Researcher: A histidine beside a run of hydrophobic side chains marks this site on the mannitol-specific phosphotransferase enzyme IIA component from Erysipelothrix larvae.

The target sequence is: MEMEITFQDIELNMAFQTKEDSIRYAGRKLVERGYVVEPYIETMIQRDILTTTYIGNGVAIPHGTDEARDFILKSGIVVLQVPQGIEYNGECATVIFGIAGKNNTHMDILSQIAIVCSNEDNVKRITNAESKEEIIQILNGK

The starting 65-residue minibinder is: SIKRDILPFLKKAVDVYGASPDIEDESYWKGETSISHHTRKSGKSTTYEFSFNENDELITKIYYN

In silico complex, binder last:
């Protein structure tokens, strides 16, 4: 299974002072890509307050609340590479996937993230990648 | 070993993505080879079953109740 990710979905070499900054950046990128409208960003913050969006192996998946479905224009993801890491509830995230999932597409997205990122070496490869093309290849199982 | 790590990680990702104060959302191991994820909202439920087929491809089956 291959994700439809383009160069415009990826940000290299990011650094953030706080978790909130990283979530808002992912949300702004989702808006810029035409996946969500701006109010989706605040729902991502509201979702994060409930429980962590860190899923292990240095990976976080910030996304909006369930009620935010109406703010999603088109399903998609953005990828933030954070080589120095950013703390998510006591854990260090180096790869952040901002997710806008509509019509069950989120399950395909989560499946592909799991296929790739369940292997810590692949997360290290994404974290250390020097180009967006390299990240796309890793996310497509190469 | 790779497939052994994928399903537990997927279960975590699905549980995190589905977390909500207003939705009943549960993941279960179904034997050793699959995960069932059940969501119930407003009297409707959806079940997602994740497993590997004979070609080692991760597949998702969806059931509406």
């Amino acid at each position: 299974m291959e994700m439809e990710i383009t160069f415009q979905d990826i940000e290299l070499n990011m650094a953030f002072q706080t978790k909130e900054d990283s979530i808002r950046y992912a949300g702004r990128k989702l808006v810029e890509r035409g996946y969500v409208v701006e109010p989706y960003i605040e729902t991502m913050i509201q979702r994060d307050i409930l429980t962590t969006t860190y899923i292990g192996n240095g990976v976080a998946i910030p996304h909006g609340t369930d009620e935010a479905r109406d703010f999603i224009l088109k399903s998609g993801i953005v990828v933030l590479q954070v080589p120095q890491g950013i703390e998510y509830n006591g854990e260090c995230a180096t790869v952040i996937f901002g997710i806008a999932g509509k019509n069950n597409t989120h399950m395909d997205i989560l499946s592909q993230i799991a296929i790739v990122c369940s292997n810590e070496d692949n997360v290290k490869r994404i974290t250390n990648a020097e180009s967006k093309e390299e990240i796309i290849q890793i996310l497509n199982g190469k | 070993s790779i497939k052994r790590d994928i399903l537990p990680f997927l279960k975590k990702a699905v549980d995190v993505y589905g977390a909500s104060p207003d939705i009943e959302d549960e993941s279960y191991w179904k034997g050793e080879t699959s995960i069932s994820h059940h969501t119930r909202k407003s009297g409707k439920s959806t079940t997602y079953e994740f497993s590997f087929n004979e070609n080692d491809e991760l597949i998702t089956k969806i059931y509406y109740n």

How do they meet?

Modeller: The binder's helix lies across target Ile55, Leu110 and Ala114 and reaches that histidine, His63. Its strands meet target Asp66, Asn104 and Met107. All structures and binding effects here are computed predictions, not laboratory measurements.

Researcher: Binder Tyr17 sits among target Ile61, His63, Ile99, His106 and Leu110, while binder Tyr48 meets target Asn104 and Met107. Is p.Tyr17Arg with p.Tyr48Asp likely to harm binding?

Modeller: Yes, the predicted harm is large. Arg17 hydrogen-bonds to target His106 but loses both isoleucines, and Asp48 loses a hydrogen bond to target Asn104. Charges probably replace these rings poorly. The starting design remains the parent sequence, which only an improved mutant replaces.

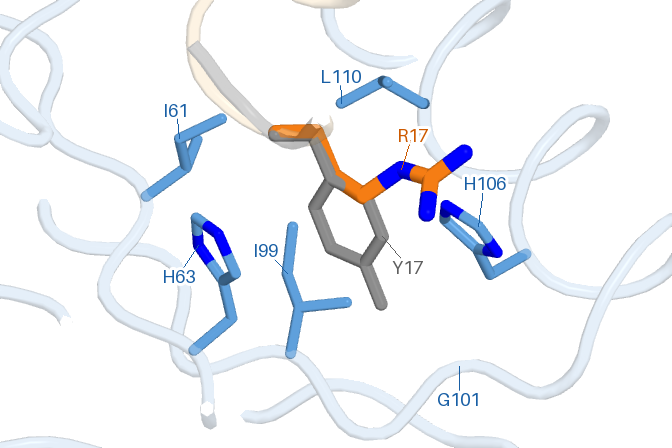
p.Tyr17Arg near target Ile61, His63 and His106, with the old side chain gray, the new one orange and target residues blue. Only one of the repeated predictions is pictured each time, with dashes for its possible hydrogen bonds; the text follows the consensus of the predictions, so the two can differ.

Researcher: Binder Pro8 has no steady contact, and His37 only grazes target Met107. Summarise the binding consequence of p.Pro8Gln with p.His37Tyr.

Modeller: Enhanced predicted binding, so both are kept. Neither new residue holds the target, though binder Lys41 gains a salt bridge to target Glu67. Removing proline may steady the helix, but neither mutation is isolated.

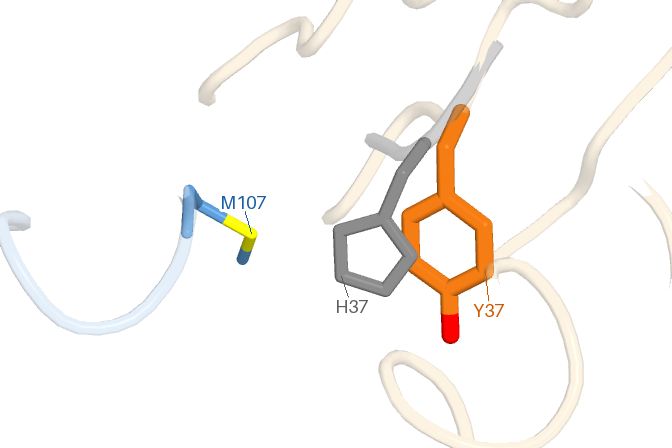
p.His37Tyr with target Met107.

Researcher: Binder Ile6 rests on target Ala114 and Ile115, and binder Lys41 pairs with target Asp66 and Glu67. Does p.Ile6Met with p.Lys41Pro improve on the parent sequence?

Modeller: No, predicted binding declines. Met6 retains only target Ile115, and Pro41 loses both salt bridges. Either loss could matter, and proline may also disturb its strand.

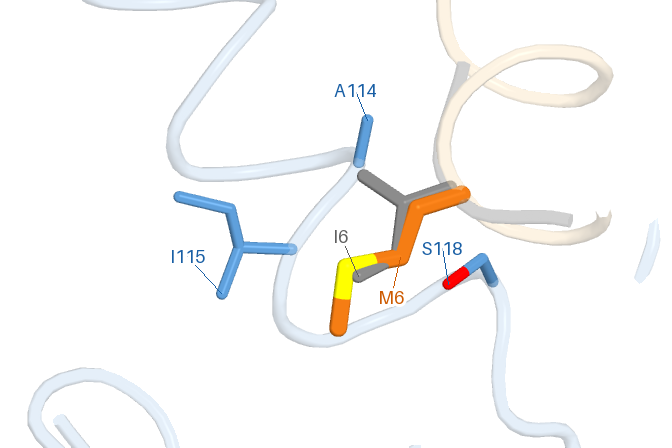
p.Ile6Met beside target Ala114, Ile115 and Ser118.

Researcher: Binder Lys30 lies in a loop without lasting target contact. If p.Lys30Glu were built, would it beat the parent sequence?

Modeller: Most likely yes, by the prediction, so it carries forward. Glu30 also makes no steady contact. Elsewhere, binder Ser20 gains a hydrogen bond to target Asp66 and the bridge to target Glu67 goes. The contacts don't clearly explain the gain.

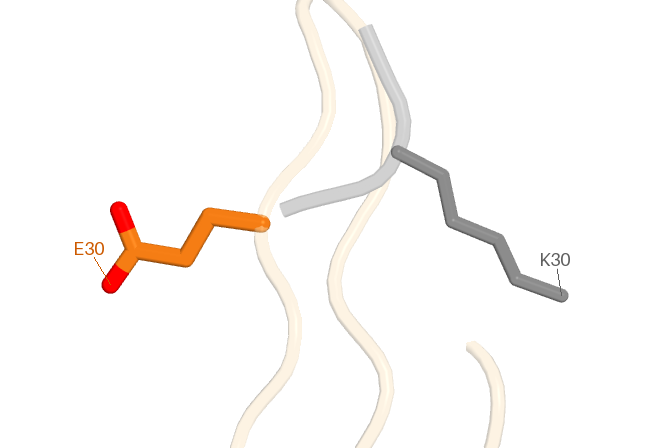
p.Lys30Glu, with the old binder laid onto the new pose and no target residue close enough to draw.

Researcher: Binder Ile6 covers target Ala114 and Ile115, while binder Val14 brushes target Met107 and Leu110. Is p.Ile6Ala with p.Val14Glu a gain-of-affinity change?

Modeller: No, predicted affinity falls sharply. The pose shifts, and both new residues make only glancing contact. Alanine is probably too small, and glutamate may be ill suited to hydrophobic neighbours.

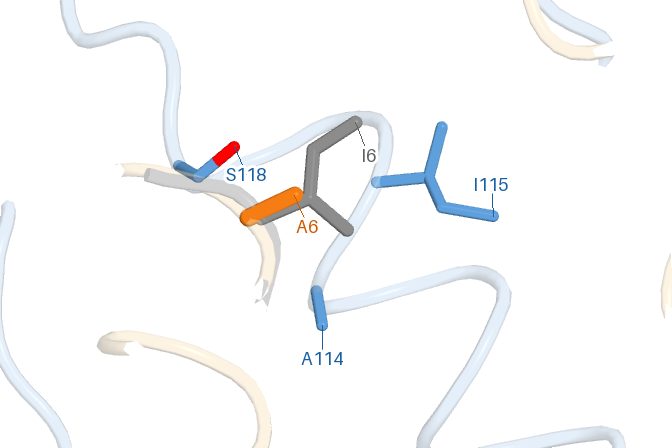
p.Ile6Ala beside target Ala114, Ile115 and Ser118.

Researcher: Binder Tyr17 occupies the pocket by target His63, and binder Tyr48 leans on target Met107. Is p.Tyr17Met with p.Tyr48Phe likely to be harmful?

Modeller: No, it is predicted to be neutral, and the tyrosines stay. Met17 reaches the same pocket residues, though without the backbone hydrogen bond to target His63. Phe48 meets target Asn104 and Met107. Hydrophobic bulk seems more important than either hydroxyl.

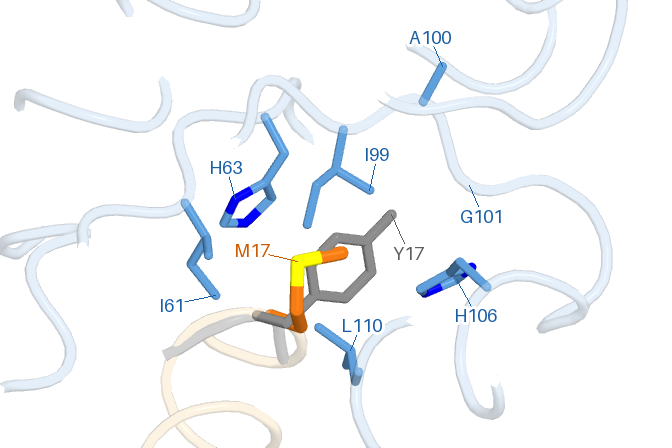
p.Tyr17Met among target Ile61, His63, Ile99, His106 and Leu110.

Researcher: Binder Lys12, on the helix, lies against target Ile55. What is the binding consequence of p.Lys12Glu?

Modeller: Greatly reduced predicted binding. The mutant cannot be placed reliably, so its contacts are unknown. Lysine's long hydrocarbon stem, its positive charge or both may be needed.

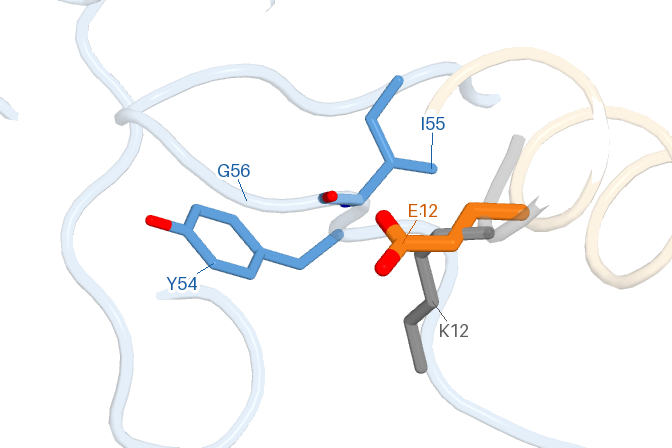
p.Lys12Glu laid onto the earlier design's pose, near target Tyr54, Ile55 and Gly56.

Researcher: Binder Val16 touches target Thr53, Ile55 and Ile61, with a backbone hydrogen bond to Arg47. Binder Tyr17 fills the adjoining pocket. Does p.Val16Met with p.Tyr17Arg bind better than the parent sequence?

Modeller: No, modelled binding declines steeply. Met16 only skims target Arg47 and Thr51, and Arg17 has no stable partner. Both Arg17 mutants fare badly, suggesting the pocket disfavours charge, though each carries another mutation.

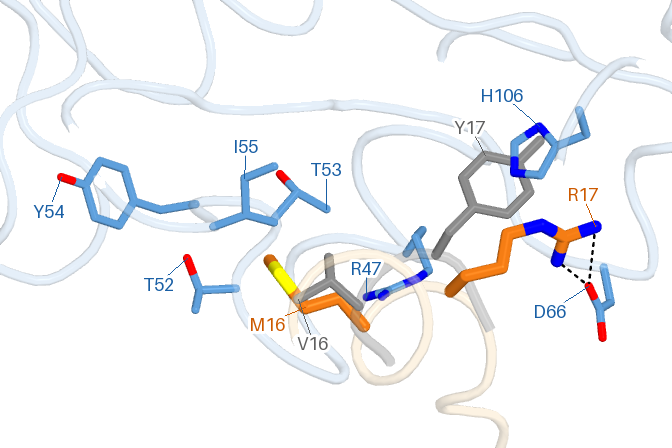
p.Val16Met and p.Tyr17Arg with target Arg47, Thr53, Ile55 and His106.

Researcher: Target Asp66 has a hydrogen bond with binder Ser20 and a salt bridge with binder Lys41. Would a mutant with p.Ser20Trp and p.Lys41Asn beat the parent sequence?

Modeller: Probably not; it is predicted to fall short. Trp20 rests against the aspartate and Asn41 hardly reaches it, plausibly leaving that charge short of polar partners.

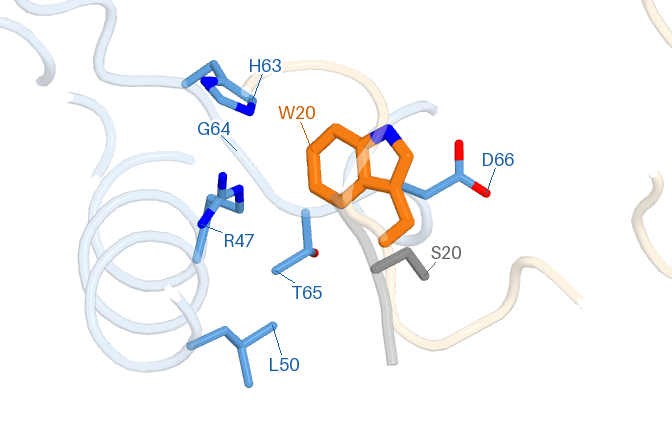
p.Ser20Trp near target Leu50, His63 and Asp66.

Researcher: Binder Lys12 touches target Ile55, and binder Lys41 pairs with target Asp66. Does p.Lys12Val with p.Lys41Asn raise affinity?

Modeller: No, computed affinity drops greatly. Val12 still touches the isoleucine, while Asn41 loses the bridge. This fares worse than the previous Asn41 mutant, hinting that Lys12 supplies more than hydrophobic contact.

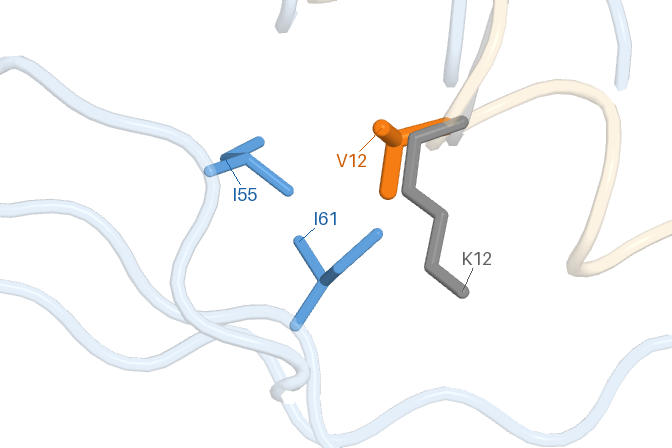
p.Lys12Val near target Ile55 and Ile61, with the old binder laid onto the new pose.

Researcher: Binder Ser1 has no regular partner, and Ser20 hydrogen-bonds from its loop to target Asp66. Is p.Ser1Asn with p.Ser20Asp likely to hurt binding?

Modeller: No, the prediction is neutral, and neither is kept. Asn1 stays free. Asp20 approaches the like charges of target Asp66 and Glu67, perhaps offset by a new bridge from binder Lys41 to that glutamate.

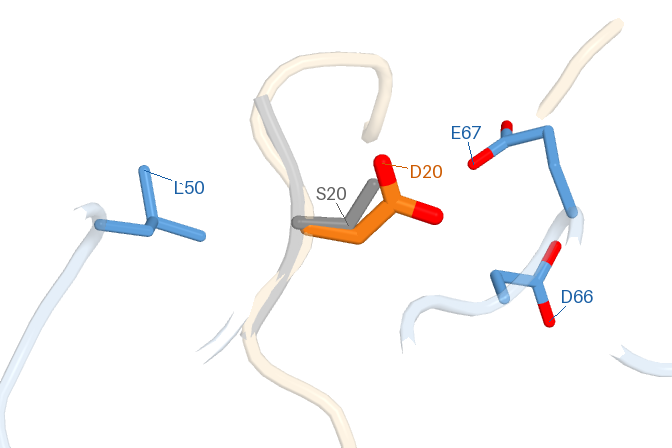
p.Ser20Asp near target Leu50, Asp66 and Glu67.

Researcher: Binder Lys41 bridges to target Asp66, and binder Tyr64, on the last strand, hydrogen-bonds to target Asn104. Summarise the effect of p.Lys41Arg with p.Tyr64Phe.

Modeller: Much reduced predicted binding. Arg41 keeps the bridge, but Phe64 cannot make the hydrogen bond. The missing hydroxyl is a plausible cause, although arginine's bulk could contribute.

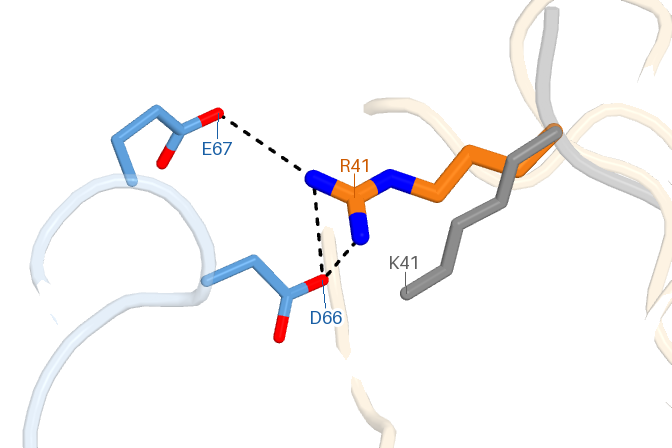
p.Lys41Arg with target Asp66 and Glu67.

Researcher: Binder Leu10 lies on target Leu110 and Ala114, and binder Phe50 on target Met107. Compared with the parent sequence, does p.Leu10His with p.Phe50Thr improve binding?

Modeller: No, predicted binding is on a par, so the parent sequence stands. His10 keeps both contacts and hydrogen-bonds to target Ser111, possibly compensating for Thr50's looser fit against the methionine.

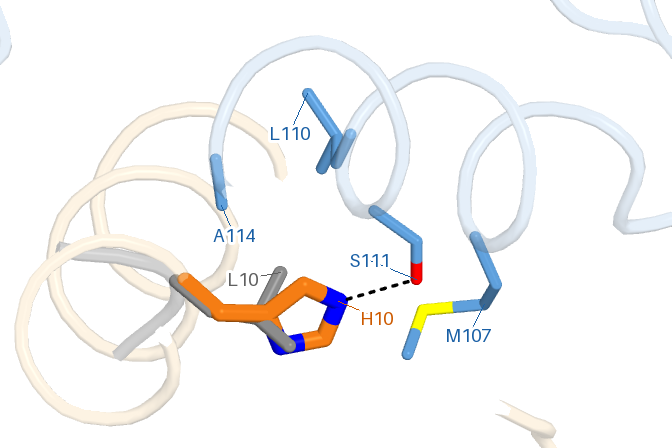
p.Leu10His among target Leu110, Ser111 and Ala114.

Researcher: Take binder Leu10 again, on target Leu110 and Ala114, and binder Ala19, a loop residue grazing target Arg47, Leu50 and Thr51. Would p.Leu10Arg with p.Ala19Val outdo the parent sequence?

Modeller: Probably not; it is expected to fall far short. Arg10 hydrogen-bonds to target Ser111 and the Met107 backbone but leaves Leu110. Val19 meets target Arg47 and Leu50, while binder Pro21 loses that leucine. The new bonds apparently cannot repay the lost packing.

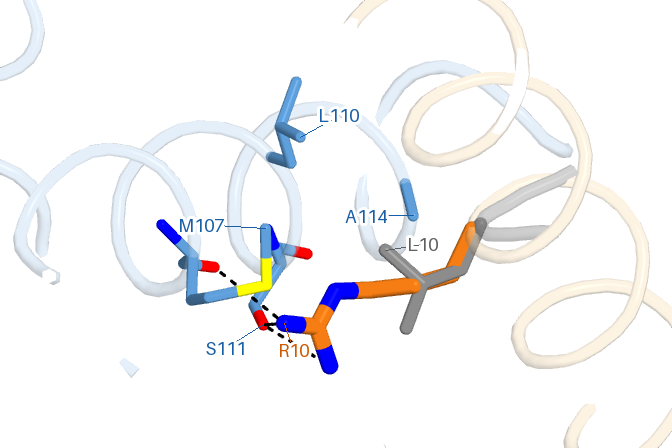
p.Leu10Arg among target Met107, Leu110, Ser111 and Ala114.

Researcher: Binder Phe9 spans the target's Ile55 loop and its Ala114, Cys117 and Ser118. Binder Thr60 lightly touches target Met107, Asp108 and Ser111. Is p.Phe9Gln with p.Thr60Leu a gain in affinity?

Modeller: No, predicted affinity is far lower, and no dependable pose emerges. Losing the broadly packed ring is the likelier cause, though the mutations cannot be separated.

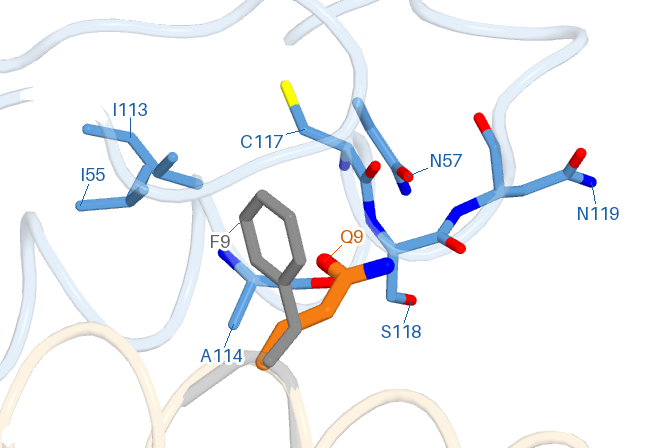
p.Phe9Gln laid onto the earlier design's pose, near target Ile55, Asn57, Ala114 and Cys117.

Researcher: Binder Ile6 meets target Ala114 and Ile115, and binder Ala13 sits against target Ile55. Is p.Ile6Arg with p.Ala13Lys likely to be harmful?

Modeller: Yes, very harmful in the prediction. The binder finds no convincing placement. Long, charged side chains probably crowd this close hydrophobic face.

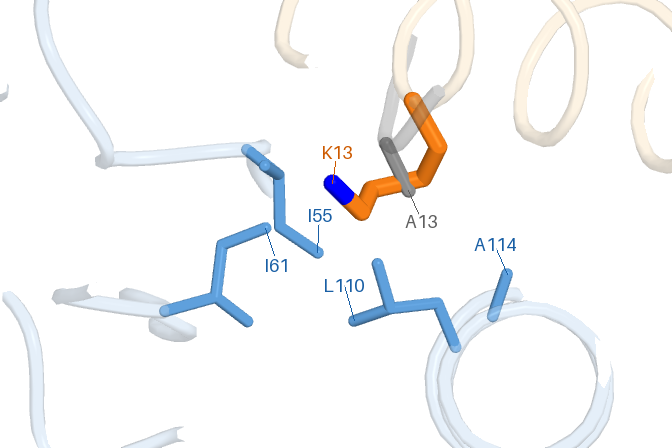
p.Ala13Lys among target Ile55, Ile61, Leu110 and Ala114.

Researcher: Neither binder Glu32, in a loop, nor Ile35, on the second strand, steadily touches the target. What does p.Glu32Asp with p.Ile35Phe do to binding?

Modeller: It enhances predicted binding, and both join the parent sequence. Both positions stay off the interface, but binder Leu10, Ile23 and Tyr37 gain contact with target Ser111, Asp66 and Met107, respectively. The fold may settle differently, through either mutation.

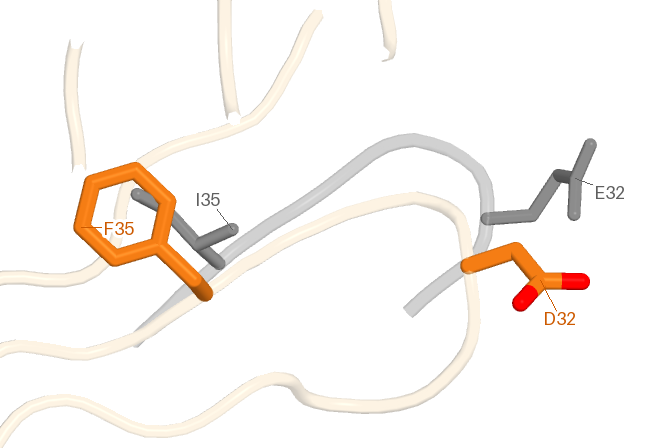
p.Glu32Asp and p.Ile35Phe, with no target residue close enough to draw.

Researcher: Binder Tyr37 now rests on target Met107. Does p.Tyr37Arg improve on the parent sequence?

Modeller: No, modelled binding is level, and tyrosine stays. Arg37 loses that contact, while binder Thr60 picks up the methionine and binder Arg40 bridges to target Asp66. These shifts may balance out.

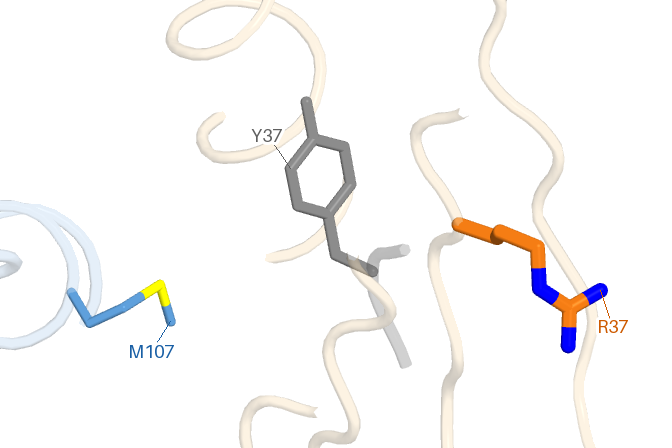
p.Tyr37Arg with target Met107.

Researcher: Binder Val14 also lies against target Met107. If built, would p.Val14Met beat the parent sequence?

Modeller: Probably not; predicted binding is weaker. Met14 keeps the contact, but binder Ala13, Tyr37 and Tyr17 lose target Ile55, Met107 and Ile61, respectively. The longer side chain may push its neighbours away.

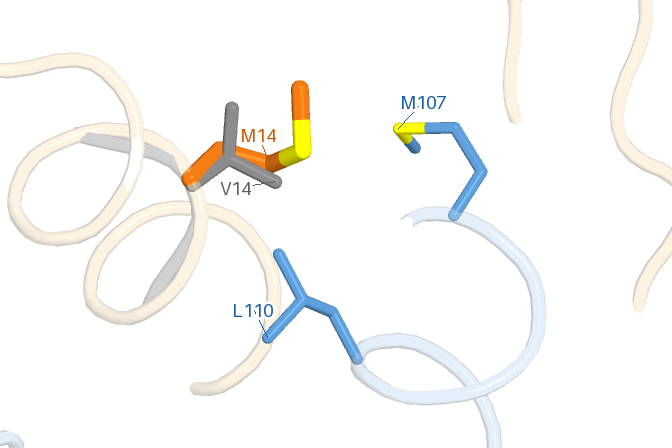
p.Val14Met beside target Met107 and Leu110.

Researcher: Which design comes out best overall?

Modeller: The one carrying p.Pro8Gln, p.Lys30Glu, p.Glu32Asp, p.Ile35Phe and p.His37Tyr. Its interface is confidently modelled, and its predicted binding is far better than the starting design's.

Its sequence is: SIKRDILQFLKKAVDVYGASPDIEDESYWEGDTSFSYHTRKSGKSTTYEFSFNENDELITKIYYN

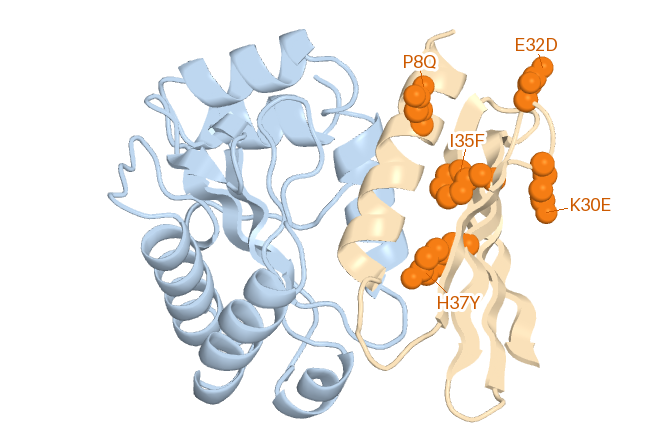
The final complex, with the target pale blue, the binder pale orange and side chains that differ from the start as orange spheres.

Researcher: What does this target want from a binder?

Modeller: The predictions favour a closely fitting hydrophobic helix face: binder Ile6 on target Ala114 and Ile115, an aromatic ring at binder position 9, and compact residues at 13, 14 and 16. Binder position 17 suits tyrosine or methionine in the pocket by target His63, and binder position 10 accepts leucine or histidine. They also favour binder Lys12 against target Ile55, binder Lys41 paired with target Asp66, and binder Tyr64 bonded to target Asn104, with an aromatic residue at binder position 48.

Much of this rests on paired mutations, and the predicted gains arise at the rim of the interface or outside it. The predictions therefore favour preserving the central contacts and avoiding glutamate at binder position 12, extra length at 14, and charges at 6, 10, 13, 14 or 17.